# Mutations in an antibody Fv modelled against the signal recognition particle 9 kDa protein

## The starting design

The starting design was an antibody Fv set against the strands and neighbouring helices of the eumetazoan signal recognition particle 9 kDa protein. All structures here, and all gains, losses and neutral effects, were computed rather than measured.

Target: MVNIVSWDEFSKQAEELYLSDPSKARFTMKFREADAAVVLKMTDDAKCLKYLGTTSRDVKRAEKFCSLIMKHMAS

Starting design: VH: QVQLVQSGAEVKKPGASVKVSCKASGYNLGISSINWVRQAPGQGLEWMGWIAADVDFTDYAQKVQGRVTMTADTSTSTAYMDLRSLRSDDTAVYYCARRRFSFKGGIRDVWGQGTTVTVSS VL: DIVMTQTPLSLSVTPGQPASISCKSSQSDDDDDDYDSLYWYLQKPGQPPQLLIYEASNRASGVPDRFSGSGSGTDFTLKISRVEAEDVGIYYCMQHEDSRLTFGQGTKVEIK

Backbone model:
């Protein structure tokens, strides 16, 4: 389990993890109402990368990242 | 109403440790994200770090990295900040704070009342 | 690391007159998203800080409309159209990036 504080680091490592074996990678995003946080996770069951976003900018970042991963899934 | 209630003032000697508590009241959910901010006498606000216990996130300011541990007990809705190897320049008021989102009013903060920690010989 | 620089550090204002506080971020990236991570706080004497403005320009609930925030990129401004006695205190800008909070040095506002 690796909690990554930097968005740039999380997005880079999470994309790399997905691309290394897309058949094993799982991406999840969930919203925590209590503090308006978004939790992103990318895992292949050996590594698990997590990011906690707590700002409106983080929601936009998460949306862009979701689109990137979905684009990879479609190719 | 949501409140953060902090533990009382502390007087410590250099080299000691202090553990400040921050209890959430007024709702039935645990504290999911708490920031700790301190303010030395006559000085500005200084962020010390934060914890989101339910997702096991902590991050600490570089100035206190290695001397601070932030924890939370979700069953009692209480967050803790433990600062070790105290120095005289750790004398400050220590605040806990959380950001609250509301559909009606956007973003709101809830701040504790502050805990005065005095470090002196 | 981000450094937030406020100017002026102190203001003495006649009641009813406007006040303006500047906040500059050391983060000089060309990305246009940084402005929505900027916050303004007021700390009245003997009280914890209270949020005035979130995401550069949005007033928090209960904040009078004489307070307004503006700016983008690295340059931000808080304006008080008419300063009242209850506005006395120290004003802080704060940037919230990658879960870190960085405060400016504060601007003390006093009534003449």
């Amino acid at each position: 389990m690796v909690n990554i504080v930097s968005w740039d680091e999380f997005s880079k490592q999470a994309e790399e993890l997905y691309l290394s074996d897309p058949s094993k990678a799982r991406f999840t995003m969930k919203f925590r109402e209590a503090d308006a946080a978004v939790v992103l996770k990318m895992t292949d069951d050996a590594k698990c990368l997590k990011y906690l976003g707590t700002t409106s900018r983080d929601v936009k970042r998460a949306e862009k990242f979701c689109s990137l991963i979905m684009k990879h899934m479609a190719s | 109403q949501v409140q953060l209630v902090q533990s009382g003032a502390e007087v410590k000697k250099p080299g000691a440790s202090v553990k400040v508590s921050c209890k959430a009241s007024g709702y039935n959910l645990g504290i999911s994200s708490i920031n700790w901010v301190r303010q030395a006498p006559g000085q500005g606000l200084e962020w010390m770090g934060w914890i989101a216990a339910d997702v096991d996130f902590t991050d600490y300011a570089q100035k206190v990295q290695g001397r601070v541990t932030m924890t939370a007990d979700t069953s009692t809705s209480t967050a803790y900040m433990d600062l070790r190897s105290l120095r005289s320049d750790d004398t400050a008021v220590y605040y806990c704070a959380r950001r609250r989102f509301s559909f009606k009013g956007g973003i709101r903060d809830v701040w504790g009342q502050g805990t005065t920690v005095t470090v002196s010989s | 690391d981000i450094v937030m620089t406020q100017t002026p550090l102190s203001l003495s204002v006649t009641p009813g007159q406007p006040a303006s506080i500047s906040c500059k971020s050391s983060q000089s990236d060309d990305d246009d998203d940084d402005y929505d991570s900027l916050y303004w706080y007021l700390q009245k004497p003997g009280q914890p800080p209270q949020l005035l403005i979130y995401e550069a320009s949005n007033r928090a609930s209960g904040v009078p409309d004489r307070f307004s925030g503006s700016g983008s990129g690295t340059d931000f401004t808080l304006k008080i159209s008419r300063v009242e006695a209850e506005d006395v205190g120290i004003y802080y800008c704060m940037q919230h990036e990658d879960s870190r909070l960085t405060f400016g040095q504060g601007t003390k506002v006093e009534i003449k």

Binder residues are marked heavy or light, and unmarked residues belong to the target. Numbering runs sequentially along each chain and follows no antibody scheme.

CDR-H2 lay across the strands, with heavy Trp50 against Leu52, heavy Val55 against Val39, and heavy Phe57 against Asn3, Lys50, Tyr51 and Leu52. CDR-H3 reached Ala34 and Ala36, while acidic residues in CDR-L3 paired with Arg57 and Arg61. Each variant was compared with the template, meaning the best design up to that point.

## Light Ser37→Gln

Light Ser37, in CDR-L1, had no lasting contact with the target. Scoring placed the glutamine variant above the template, and the mutation was kept. Glutamine rested against Thr55 and Arg57 and hydrogen-bonded to Ser56, while CDR-H3 gained contacts with Ala34, Ser56 and Val59. The longer side chain probably spanned a gap that serine could not.

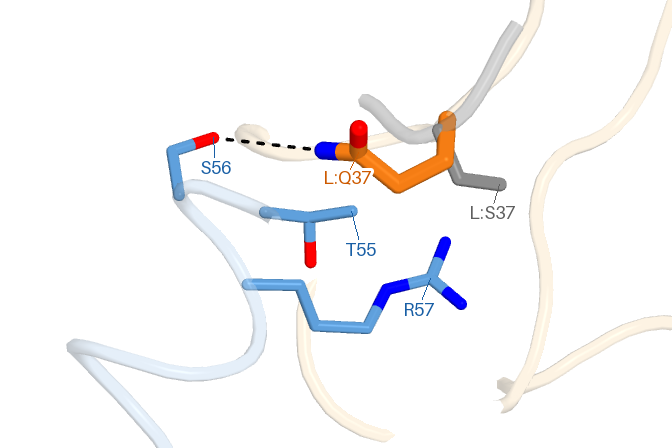
Light Ser37→Gln, with the old side chain in gray, the new one in orange, and target Thr55, Ser56 and Arg57 in blue. Throughout, dashed lines are the polar contacts of just the one model drawn; the text goes by what most predictions agree on, which may be fewer bonds.

## Heavy Phe103→Leu

Heavy Phe103, in CDR-H3, lay against Phe31 and Val59. Leucine produced about the same predicted binding, so the template stood. The smaller residue made no persistent contact, which suggested that the ring had contributed little.

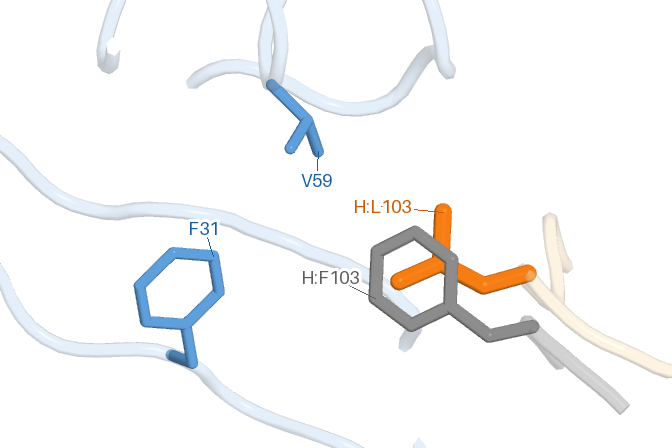
Heavy Phe103→Leu with target Phe31 and Val59.

## Heavy Ser33→Pro and light Asp36→Leu

Heavy Ser33, in CDR-H1, grazed Thr54, and light Asp36, in CDR-L1, had no regular partner on the target. According to the prediction, the pair made the binder better at holding the target, and both mutations entered the template. Proline settled against Thr54, whereas leucine only brushed Arg57. Some contacts elsewhere lapsed, including the salt bridge from light Glu97 to Arg61. The proline ring may have fitted the threonine more closely, but neither mutation was tried alone.

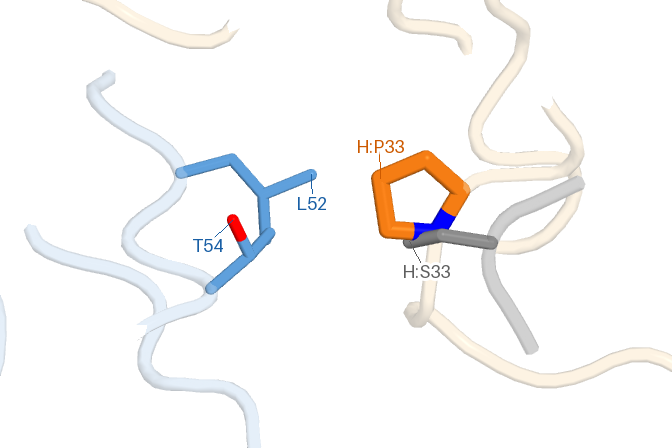
Heavy Ser33→Pro with target Leu52 and Thr54.

## Heavy Val55→Tyr

In this template, heavy Val55 of CDR-H2 made only a backbone hydrogen bond to Lys50. The tyrosine variant was ranked far higher and became the template. Tyrosine kept that bond, lay against Arg32, Asp35, Val39 and Leu52, and hydrogen-bonded to Asp35. CDR-H3 gained contacts with Phe31 and Ala36, although heavy Asp54 lost its salt bridge to Arg32. Tyrosine probably suited this mixed surface because its ring could cover nonpolar strand residues while its hydroxyl reached a carboxylate.

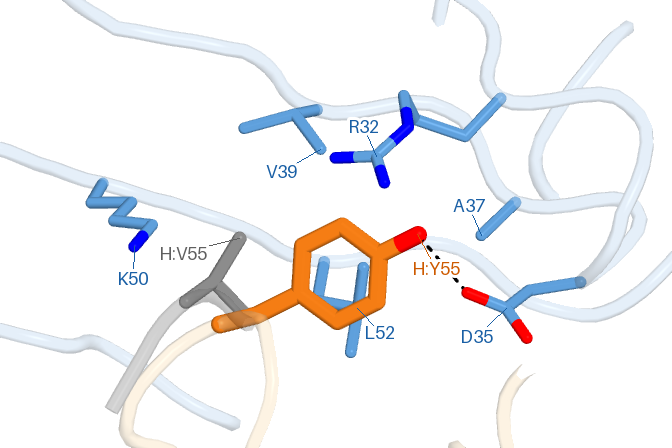
Heavy Val55→Tyr with target Arg32, Asp35, Val39, Lys50 and Leu52.

## Heavy Pro33→Val and heavy Ala53→Leu

Heavy Pro33 sat against Thr54, while heavy Ala53, in CDR-H2, did not engage the target. Together the mutations produced far looser predicted binding and were dropped. Valine only skimmed Thr54, leucine found no partner, and heavy Arg100 lost contact with Ala36. These modest changes did not fully explain so large a fall. Removing proline's rigidity or crowding the loops with leucine might have contributed.

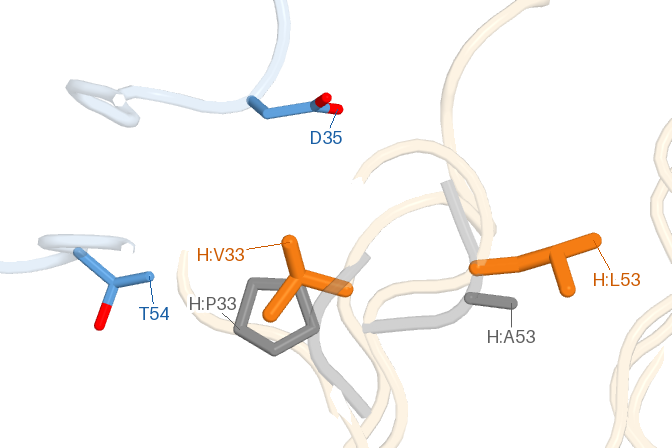
Heavy Pro33→Val and heavy Ala53→Leu with target Asp35 and Thr54.

## Light Gln37→Pro

Light Gln37 rested against Thr55 and Arg57. Proline was predicted to make the binder worse at holding the target, so glutamine stayed. Only a faint contact with Arg57 remained at this position, and several charge pairings shifted elsewhere. Like serine, proline probably lacked the reach for this surface, and it may also have constrained the loop.

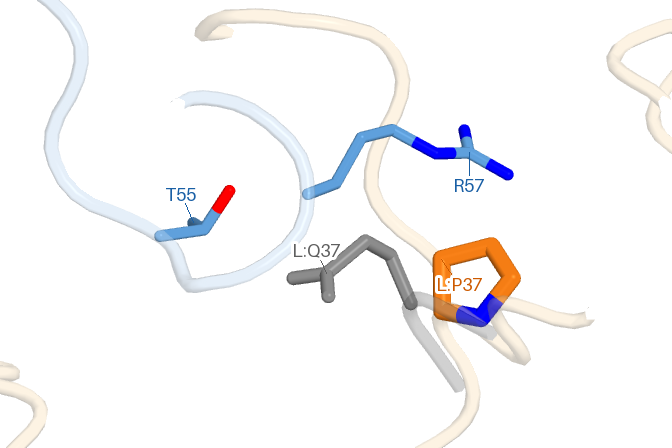
Light Gln37→Pro with target Thr55 and Arg57.

## Heavy Phe101→Glu

Heavy Phe101, in CDR-H3, touched Ala36, Thr54, Thr55, Ser56 and Val59. Scoring put the glutamate variant below the template, and it was set aside. Glutamate stayed against Thr55 and Ser56 and hydrogen-bonded to the side chain and backbone of Ser56, but lost Ala36, Thr54 and Val59. The new bonds apparently did not repay the lost nonpolar contact and the cost of stripping water from a charge.

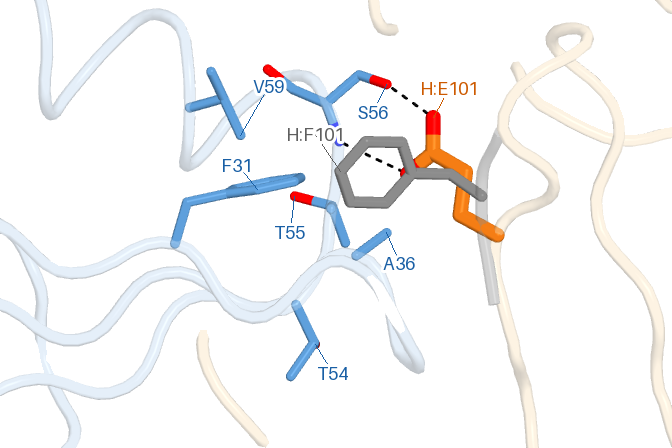
Heavy Phe101→Glu with target Ala36, Thr54, Thr55, Ser56 and Val59.

## Heavy Tyr55→Phe

Heavy Tyr55 contacted Arg32, Asp35, Val39 and Leu52, with hydrogen bonds to Asp35 and, through its backbone, Lys50. Removing its hydroxyl produced looser modelled binding, and tyrosine was retained. Phenylalanine covered the same residues without those hydrogen bonds, and heavy Arg98 lost its salt bridge to Asp35. This comparison suggested that the hydroxyl added something beyond the ring's packing.

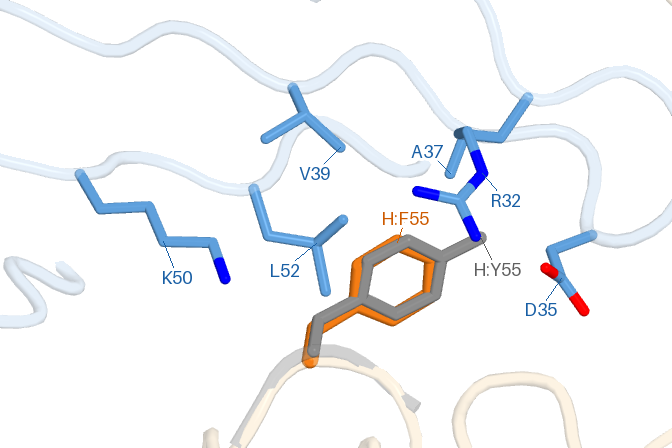
Heavy Tyr55→Phe with target Arg32, Asp35, Val39, Lys50 and Leu52.

## Heavy Tyr55→Leu and light Asp29→Asn

Heavy Tyr55 stretched from Leu52 to Asp35, and light Asp29, in CDR-L1, formed a salt bridge with Arg57. In the prediction, this pair made the binder far worse at holding the target, and neither mutation was kept. Leucine touched only Leu52, asparagine made no stable contact, and neighbouring CDR-H2 contacts with Asn3 and Lys50 disappeared. Losing tyrosine was a plausible cause, but its share could not be separated from that of the lost charge.

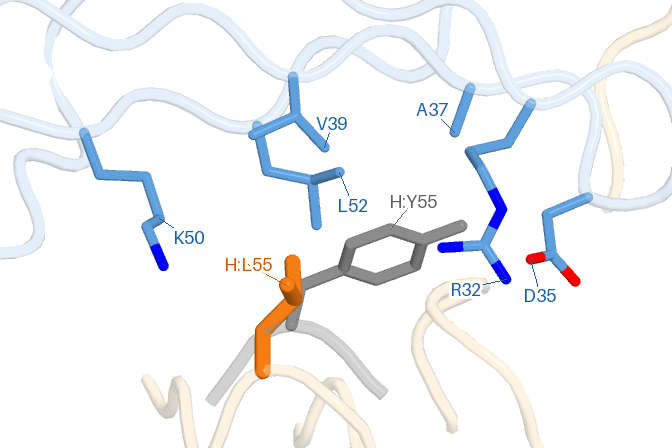
Heavy Tyr55→Leu with target Arg32, Asp35, Val39, Lys50 and Leu52.

## Heavy Phe57→Asp

Heavy Phe57, in CDR-H2, lay among Asn3, Val5, Lys50, Tyr51 and Leu52. The calculation placed aspartate far below the template, which remained unchanged. Aspartate reached only Asn3. A short, charged side chain probably could not replace a ring that covered both the target's N-terminal loop and the adjoining strand.

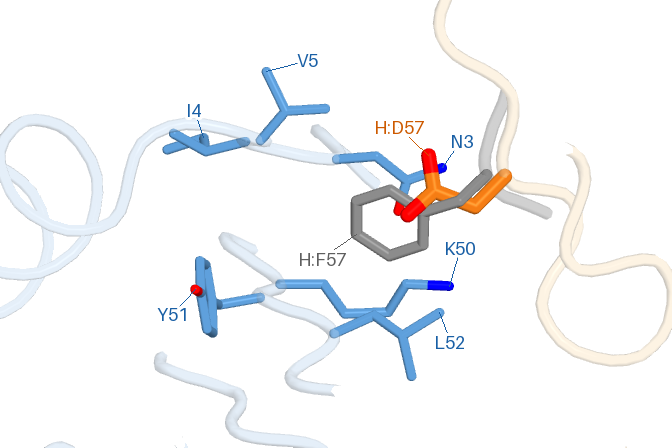
Heavy Phe57→Asp with target Asn3, Val5, Lys50, Tyr51 and Leu52.

## Heavy Tyr55→Ser and heavy Phe57→Ile

These rings shared Leu52, with heavy Tyr55 extending to Asp35 and heavy Phe57 to Asn3 and Val5. Replacing both produced far weaker computed binding, and the variant was discarded. Serine scarcely reached Lys50, and isoleucine touched only Asn3. New contacts from heavy Ile31 to Arg32 and Asp35 apparently could not make up for the lost aromatic surface, though the cost of each mutation was not isolated.

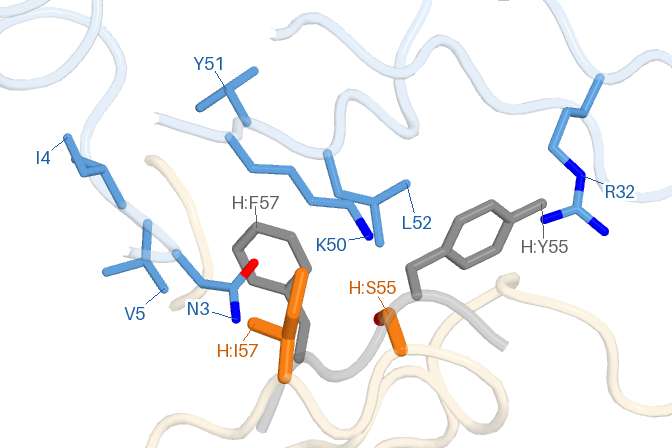
Heavy Tyr55→Ser and heavy Phe57→Ile with target Asn3, Val5, Arg32, Lys50, Tyr51 and Leu52.

## Light Asp32→Asn

Light Asp32, in CDR-L1, made a glancing contact with Lys60. According to the prediction, asparagine left the binder about as good at holding the target, and the template stood. The new residue made a similarly faint contact with Lys64. A charge so loosely engaged probably mattered little.

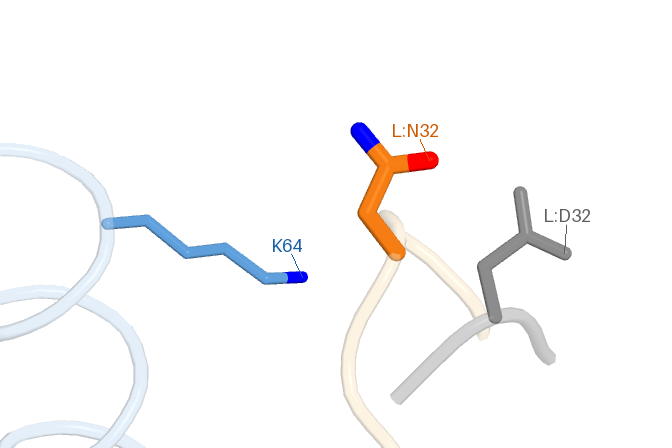
Light Asp32→Asn with target Lys64.

## Light Tyr35→Asp and light Glu97→Asp

Light Tyr35, in CDR-L1, lay along Ser56, Arg57 and Lys60 and bonded to Arg57 through its backbone. Light Glu97, in CDR-L3, brushed Arg57 and Arg61. Scoring placed the variant about level with the template, so it was not adopted. Light Asp35 preserved the tyrosine's contacts and added a hydrogen bond to Ser56 and a salt bridge to Lys60, while light Asp97 had no lasting contact. The basic helix seemed to accept an acid in place of a ring, although opposing effects of the mutations could have cancelled.

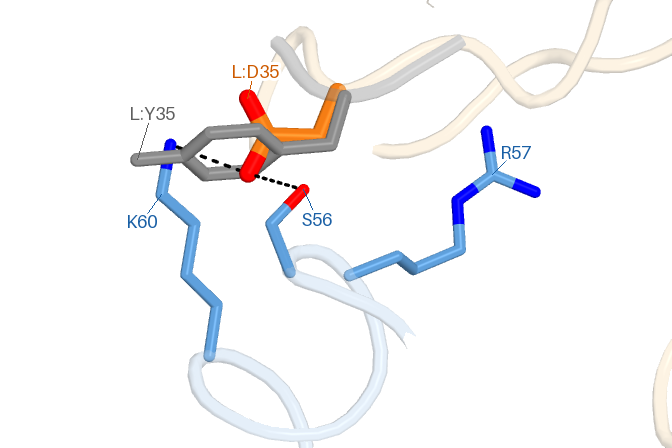
Light Tyr35→Asp with target Ser56, Arg57 and Lys60.

## Heavy Tyr55→Trp

Heavy Tyr55 met both the nonpolar Val39 and Leu52 and the charged Arg32 and Asp35. Tryptophan produced far looser predicted binding and was not kept. It retained Val39, Leu52 and the backbone bond to Lys50, but lost Arg32 and Asp35. Heavy Phe101 also lost Ser56. The bulkier indole probably could not reproduce tyrosine's fit or present a hydrogen-bond donor to Asp35.

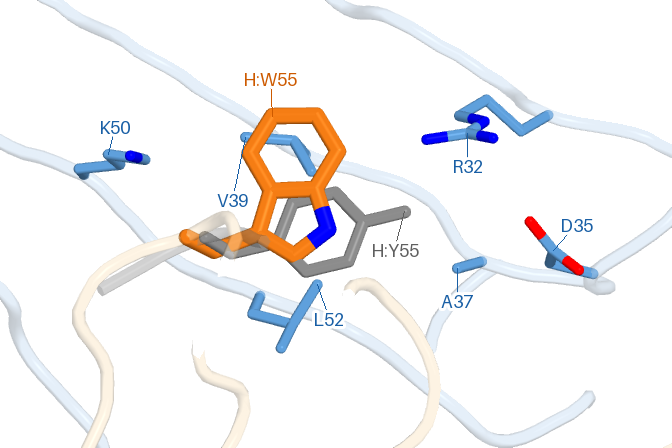
Heavy Tyr55→Trp with target Arg32, Asp35, Val39, Lys50 and Leu52.

## Heavy Asp56→Lys

Heavy Asp56, in CDR-H2, hydrogen-bonded to Asn3 through its backbone. Lysine was predicted to weaken the binder's hold, so aspartate stayed. The backbone bond survived and heavy Phe103 gained contact with Val59, so the contacts did not explain the decline. Longer-range repulsion from basic residues such as Lys50 was one possibility.

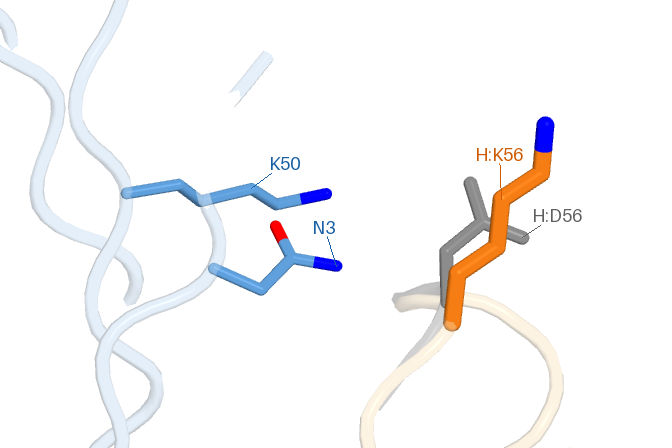
Heavy Asp56→Lys with target Asn3 and Lys50.

## Heavy Gly30→Asn and heavy Arg98→Asn

Heavy Gly30, in CDR-H1, grazed Ala34 and Asp35, and heavy Arg98, in CDR-H3, formed a salt bridge with Asp35. The calculation put the variant roughly level with the template, which was retained. Heavy Asn30 touched and hydrogen-bonded to Asp35, while heavy Asn98 had no regular target partner. The new interaction with Asp35 may have offset the lost one.

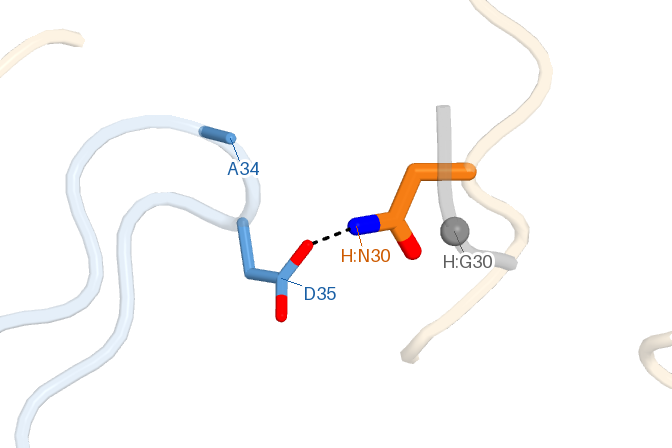
Heavy Gly30→Asn with target Ala34 and Asp35.

## The resulting design

The best design was the template established by heavy Val55→Tyr, which also carried heavy Ser33→Pro, light Asp36→Leu and light Ser37→Gln. It ranked far above the start, and its interface was predicted with confidence.

Final design: VH: QVQLVQSGAEVKKPGASVKVSCKASGYNLGISPINWVRQAPGQGLEWMGWIAADYDFTDYAQKVQGRVTMTADTSTSTAYMDLRSLRSDDTAVYYCARRRFSFKGGIRDVWGQGTTVTVSS VL: DIVMTQTPLSLSVTPGQPASISCKSSQSDDDDDDYLQLYWYLQKPGQPPQLLIYEASNRASGVPDRFSGSGSGTDFTLKISRVEAEDVGIYYCMQHEDSRLTFGQGTKVEIK

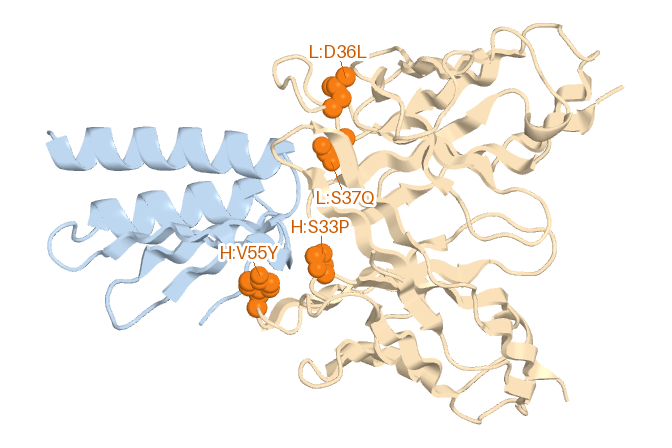
The whole final complex, with the target in pale blue, the binder in pale orange and the side chains that differ from the start as orange spheres.

## What this target wants from a binder

The predictions favored an interface carried by heavy-chain aromatics: heavy Tyr55 covering Val39 and Leu52 while bonding to Asp35, heavy Phe57 spanning the N-terminal loop and the Lys50 to Leu52 strand, and heavy Phe101 reaching Ala36 and Val59. They also favored the long, polar light Gln37 beside Thr55 and Arg57. Heavy Pro33, against Thr54, was favored together with light Leu36.

Acidic CDR-L1 residues complemented Arg57 and Lys60 in the model, though the peripheral light Asp32 could lose its charge without a clear penalty. Heavy Phe103 likewise tolerated leucine. The predictions argued against replacing heavy Tyr55, even with another aromatic, and against acids in place of heavy Phe57 or heavy Phe101. They also disfavored lysine at heavy position 56, proline at light position 37, and heavy Val33 combined with heavy Leu53.